# Shaping a minibinder against a diguanylate cyclase

The target is a diguanylate cyclase from Thermodesulfobacteriota.

Target sequence: MPRPIVRETSEKHSPGLLNRYSLEEMLNRTIARANRGVVSSLLYMDLDNFKEVNDTVGHGVGDDVLITFAGQMKAAMRMEDIVFRLGGDEFAVLLDGMDCEEALNAAERMRAAIEGFRFELAGRVFTLSLSIGLIEIDGALTMGELLSESDAAMYRAKGQGKNRVAIAFEKGKPEP

Starting binder, 64 residues: SKERKIFDVEAKIVQAAYEGDRKGIIEKLKDEKFRKDLIDVLGDLPKDESIDLLELLIKALNAQ

All structures and binding outcomes here are computational predictions, and none has been measured.

## The loop, the middle of helix 1 and helix 4

The first candidate carries P46T, in a binder loop, and ranks about level with the starting design. Proline rests against the target's R36, while threonine only grazes it. Weakening this contact seems to cost little, and the starting design remains the running best.

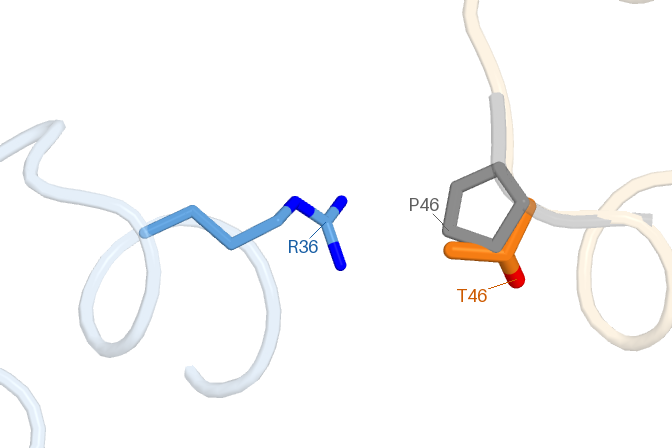
P46T near the target's R36, with the old side chain in gray, the new one in orange and target residues in blue. In every panel, a dashed line is a polar contact in that particular model; the text follows the consensus of the predictions, so the two can differ.

V14D, in the binder's helix 1, ranks far lower. Valine sits against S22, E25 and M26 on a target helix, and with aspartate the prediction cannot place the binder reliably. A likely reason is that the swap removes a compact nonpolar contact and puts a negative charge beside the target's E25.

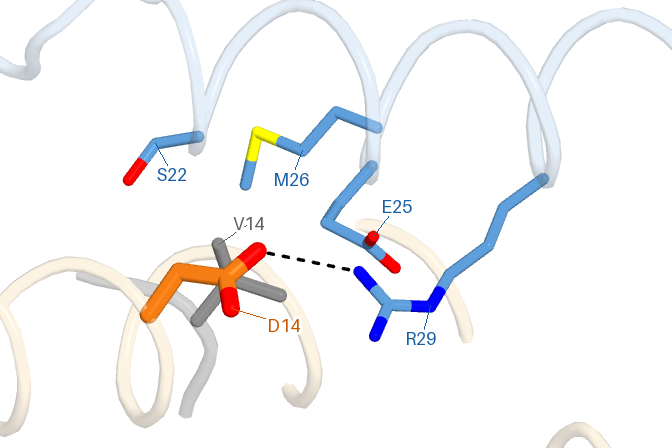
V14D with the target's S22, E25, M26 and R29.

The opposite charge, V14K, also ranks far below the running best. Lysine could in principle pair with the target's E25, but no dependable complex emerges. Since both charges fare badly, valine's size and greasy surface probably matter more here than any charge pairing.

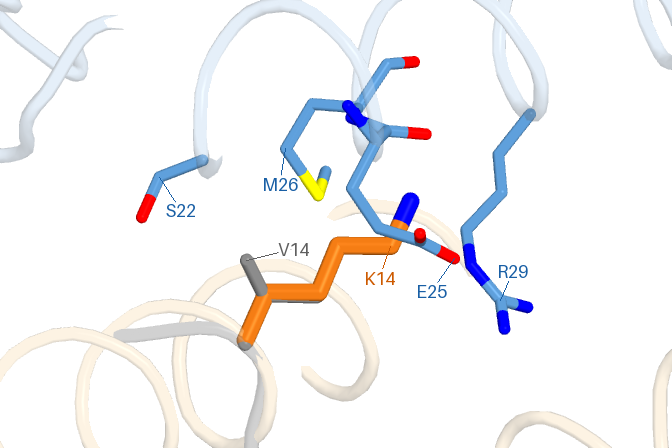
V14K, laid onto the earlier design's pose, with the target's S22, E25, M26 and R29.

In helix 4, L53H ranks lower. Leucine only brushes the target's R29, whereas histidine leans on it and forms a hydrogen bond. The backbone of the binder's Y18 also gains a hydrogen bond to the target's N19. However, the binder's E10 loses its salt bridge to R29, so histidine may be competing for an arginine that already has a better partner.

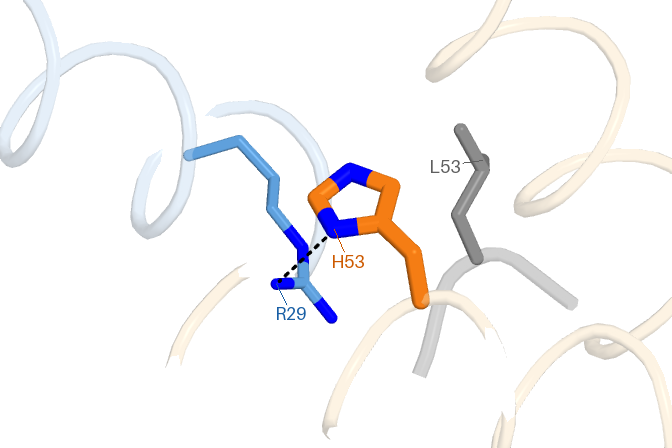
L53H beside the target's R29.

## Helix 1 along the target's helical face

The next candidate combines E10Q and Y18H, and it ranks lower. In the running best, the binder's E10 lies against the target's M26 and R29 and forms salt bridges with R29 and R33. The binder's Y18 covers the target's Y21, S22 and E25. The pair of swaps removes a charge and shrinks a ring, but the resulting pose is too uncertain to show which matters.

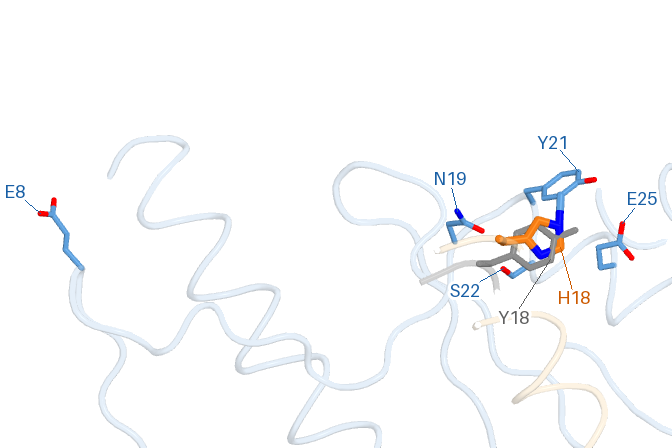
Y18H in the double swap, with the target's E8, N19, Y21, S22 and E25.

On its own, Y18H ranks lower too. Histidine keeps the contacts with the target's Y21 and S22 but loses the one with E25, which suggests that tyrosine's longer reach is useful. This swap is enough to lower the rank, so the separate effect of E10Q remains unknown.

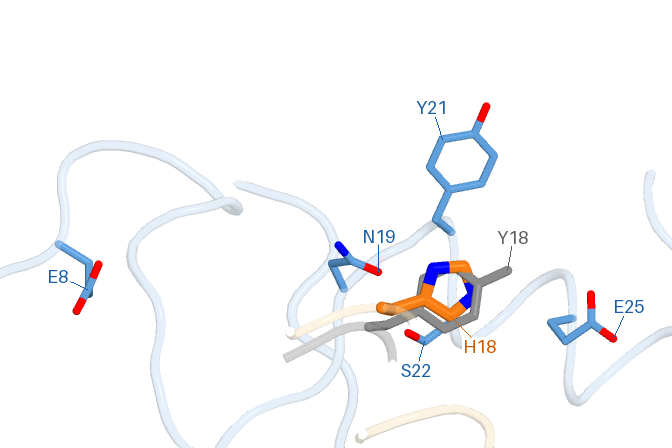
Y18H alone, with the target's E8, N19, Y21, S22 and E25.

With V14N, the rank falls a long way. Valine's contacts with the target's S22, E25 and M26 give way to a complex that cannot be modelled with confidence. Asparagine is neutral and fairly small, so charge cannot be the whole problem at this position. Burying a polar amide against methionine is probably unfavorable as well.

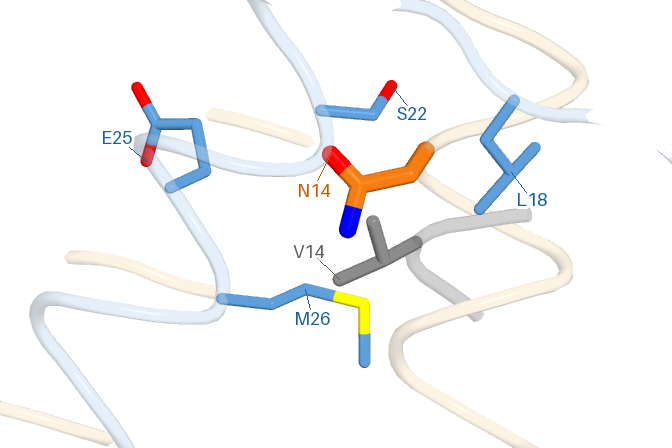
V14N with the target's L18, S22, E25 and M26.

## The ends of helix 1 and neighboring helix 2

R4Y, near the start of helix 1, leaves the rank essentially unchanged. Arginine lies against E80 in a target loop and forms a salt bridge with it, while tyrosine keeps only the packing. That salt bridge appears dispensable, perhaps because water competes for charges at the edge of an interface. The swap is not kept.

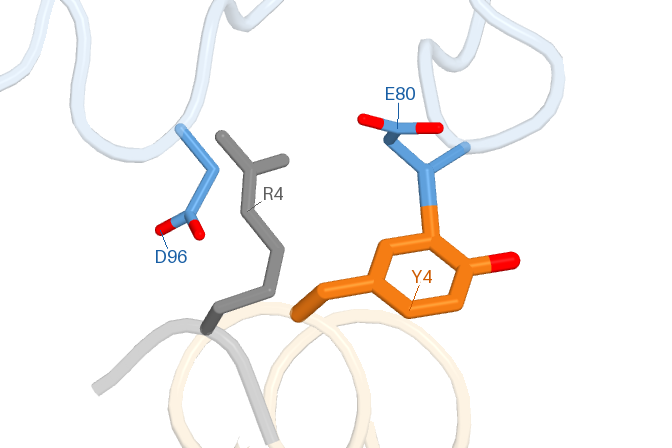
R4Y with the target's E80 and D96.

The candidate with R22L, in the binder's helix 2, also ranks alongside the running best. Neither side chain makes a lasting contact with the target. The binder's E19 and the backbone of its Y18 gain hydrogen bonds to the target's N19, but these bring no clear benefit, and the starting design stays in place.

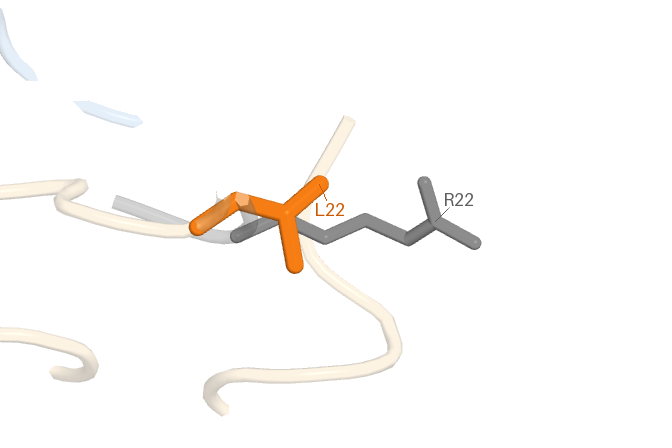
R22L, with the old binder laid onto the new pose and no target residue close enough to draw.

E19Q, at the far end of helix 1, ranks higher and becomes the running best. Glutamate only skims the target's L17 and L18. Glutamine settles against the target's L18 and N19 and makes hydrogen bonds to S22 and to the backbone of L17 and N19.

The two side chains have almost the same shape, but glutamine's amide can donate hydrogen bonds as well as accept them. That plausibly suits a loop with exposed backbone, whose carbonyl oxygens have nothing to offer a carboxylate.

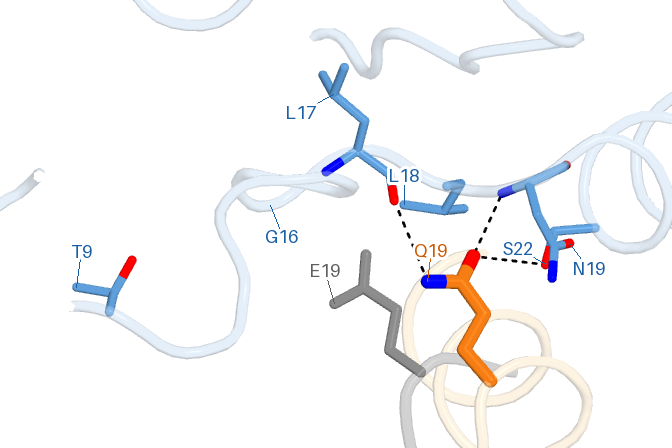
E19Q with the target's T9, G16, L17, L18, N19 and S22.

## Around the target's arginines and E80

Adding I6E and A11V together lifts the rank again, and both are carried forward. The binder's I6 has only a glancing contact with the target's R33, whereas glutamate lies along it and forms salt bridges with R33 and R36. At binder position 11, valine keeps alanine's contact with the target's M26 and also reaches I82 on a strand. The backbone of the binder's Y18 gains a hydrogen bond to the target's N19.

Both swaps make chemical sense, with an acid facing arginines and a larger nonpolar group facing a greasy patch. Because they arrive together, neither can be given the credit alone.

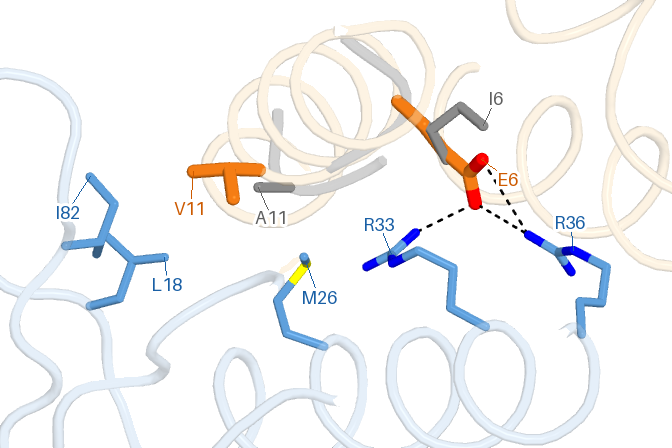
I6E and A11V with the target's L18, M26, R33, R36 and I82.

E10D ranks higher still and joins the running best. Aspartate keeps glutamate's partners, touching the target's M26 and R29 and forming salt bridges with R29 and R33. Elsewhere, the binder's R4 trades a salt bridge with the target's D81 for a hydrogen bond to the backbone of E80. The contacts do not clearly explain the gain, though a shorter acid may give up less flexibility to hold the same arginines.

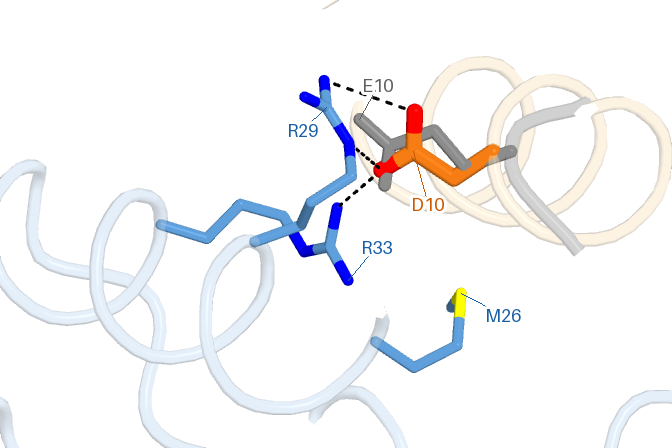
E10D with the target's M26, R29 and R33.

R4H makes no real difference to the rank. Histidine stays against the target's E80, gives up arginine's hydrogen bond to that backbone, and instead touches and hydrogen bonds to D96. Meanwhile the binder's E3 leaves the target's V38, and its Q19 loses the bond to the backbone of the target's L17. The gains and losses may simply cancel, and the running best keeps arginine.

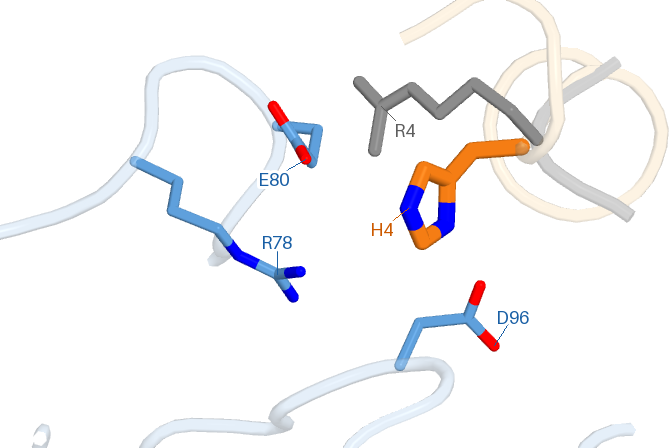
R4H with the target's R78, E80 and D96.

E6W ranks far lower. Tryptophan still lies against the target's R33 but cannot form glutamate's salt bridges with R33 and R36. At the other end of the helix, the binder's Y18 and Q19 each lose a hydrogen bond to the target's N19. This arginine-rich patch seems to favor a negative charge over a large ring, whose bulk may also nudge the helix out of position.

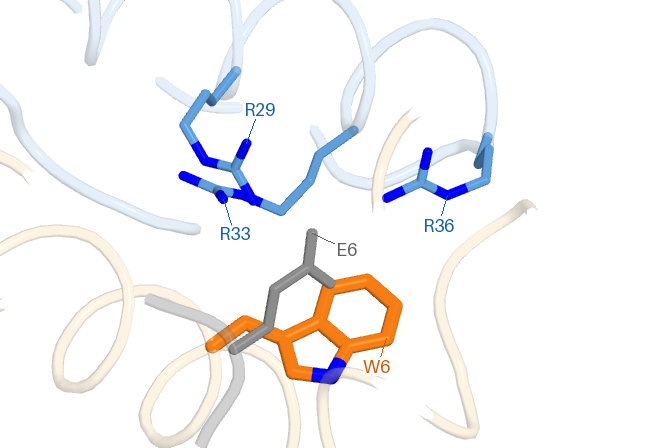
E6W with the target's R29, R33 and R36.

Over in helix 4, E49I also lands far below the running best. Glutamate forms a salt bridge with the target's R36, and with isoleucine the binder's placement becomes uncertain. The binder's E6 reaches the same arginine in the running best, yet that does not appear to make E49 expendable.

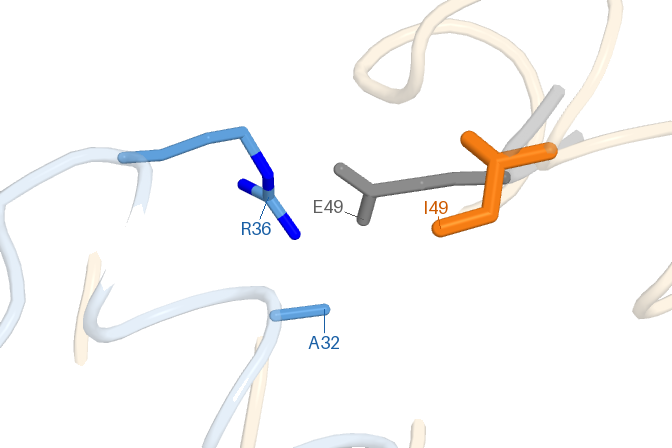
E49I, laid onto the earlier design's pose, with the target's A32 and R36.

## Helix 1 against the target's nonpolar side chains

V14L ranks much lower than the running best. Leucine keeps valine's contacts with the target's S22, E25 and M26 and adds L18, but contacts shift all along the helix. The binder's F7 loses the target's L94, and the backbone of its Y18 loses the hydrogen bond to the target's N19. The binder's R4 switches from a backbone hydrogen bond to a salt bridge with the target's E80, and its Q19 gains a bond to the backbone of the target's G16.

Being nonpolar is apparently not enough at position 14. One extra carbon and a different branching point may stop the helix from seating as it did.

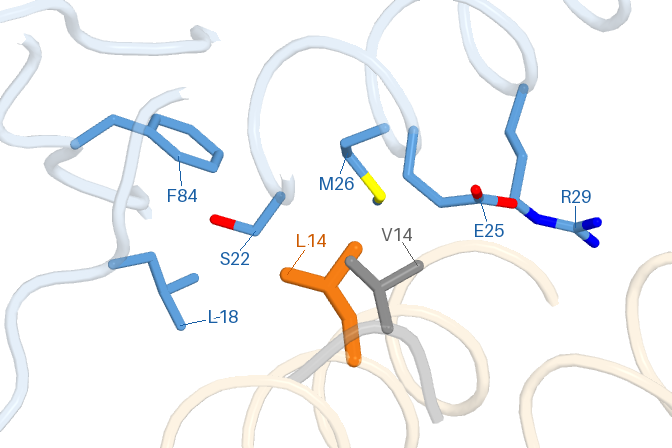
V14L with the target's L18, S22, E25, M26, R29 and F84.

The candidate with E3D drops far down the ranking. Glutamate rests against V38 in a target loop, and the aspartate version yields no trustworthy pose. The shorter side chain might miss V38 or favor the helix less, but the contacts do not account for so large a fall. The shortening that helps at binder position 10 does not carry over here.

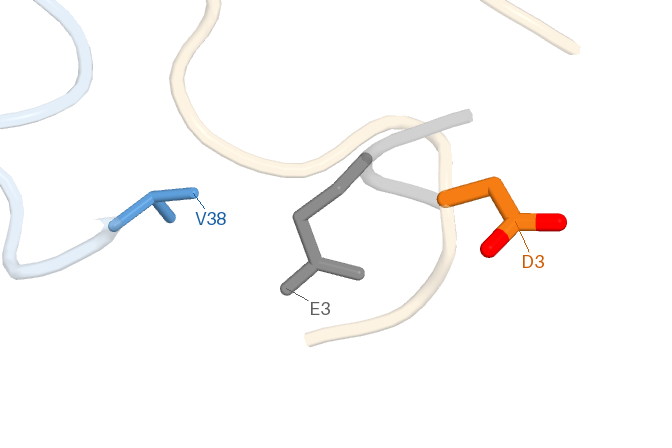
E3D, laid onto the earlier design's pose, with the target's V38.

F7Y and Y18F, made together, rank far lower. The binder's F7 nestles among the target's M26, R33, I82, L94 and D96. Tyrosine keeps M26 and D96 but loses the others, instead touching E80 and hydrogen bonding to its backbone. At binder position 18, phenylalanine still covers the target's Y21, S22 and E25, but the hydrogen bonds to E25 and N19 are gone. The binder's Q19 also loosens its hold on the target's N19, and its R4 trades the backbone bond to the target's E80 for a salt bridge.

The added hydroxyl may pull one ring out of a nonpolar pocket, while the missing hydroxyl costs the other ring a polar partner. The two effects cannot be separated here.

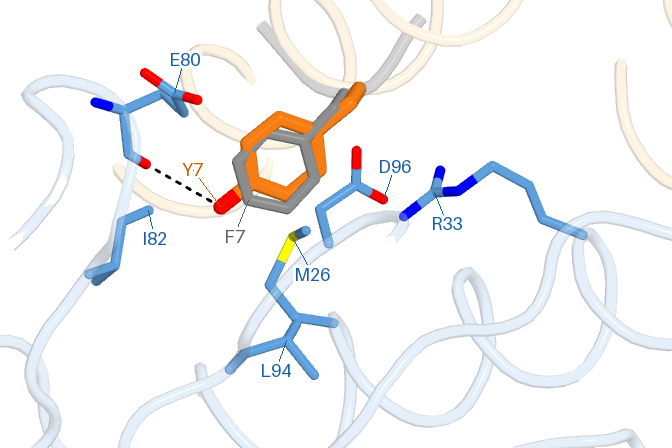
F7Y with the target's M26, R33, E80, I82, L94 and D96.

V14R ranks far lower as well, and the running best stands. Where valine fits against the target's S22, E25 and M26, arginine leaves the prediction without a reliable arrangement. It is both large and charged, so the result agrees with the idea that this site needs something compact and nonpolar.

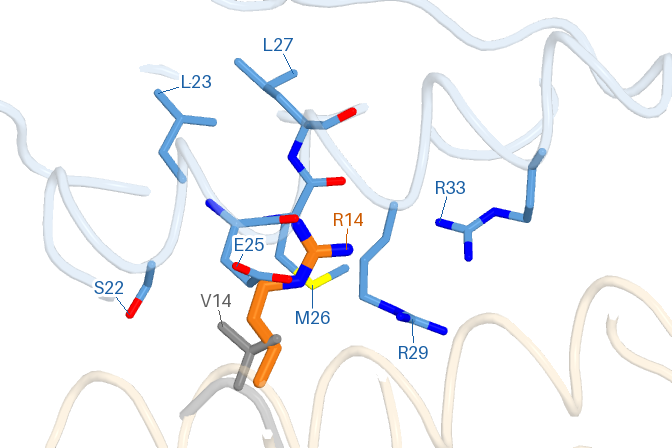
V14R, laid onto the earlier design's pose, with the target's S22, L23, E25, M26, L27, R29 and R33.

## What this target wants from a binder

The best design overall carries I6E, E10D, A11V and E19Q, all in helix 1. It ranks far higher than the starting design, and its interface is predicted with confidence.

Final binder: SKERKEFDVDVKIVQAAYQGDRKGIIEKLKDEKFRKDLIDVLGDLPKDESIDLLELLIKALNAQ

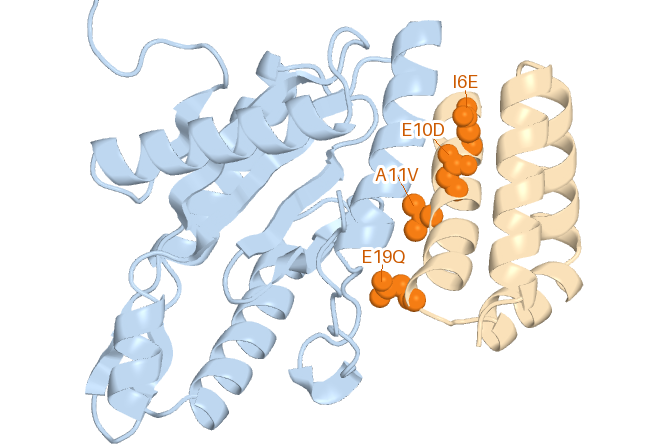
The whole final complex, with the target in pale blue, the binder in pale orange and the side chains that differ from the start as orange spheres.

The predictions favor a helix with a closely fitted nonpolar center. The binder's F7 and V11 meet the target's M26 and I82, with F7 also reaching L94, although neither position is tested in isolation. The binder's V14 looks especially strict, since charged, polar and larger nonpolar replacements all rank far lower.

Beside that center, the target's R29, R33 and R36 favor acids on the binder: glutamate at positions 6 and 49, and aspartate at 10. At the end of helix 1, the predictions favor tyrosine at binder position 18, reaching the target's E25, and glutamine at 19, bonding to the target's L17 to N19 loop and S22. Binder positions 4, 22 and 46 tolerate the swaps tried.

The predictions argue against replacing the acids at binder positions 6 and 49 with hydrophobic groups, shortening the binder's E3, or placing histidine at 18 or 53. They also caution against adding a contact at the expense of existing ones, as both L53H and V14L gain a local interaction and still rank lower.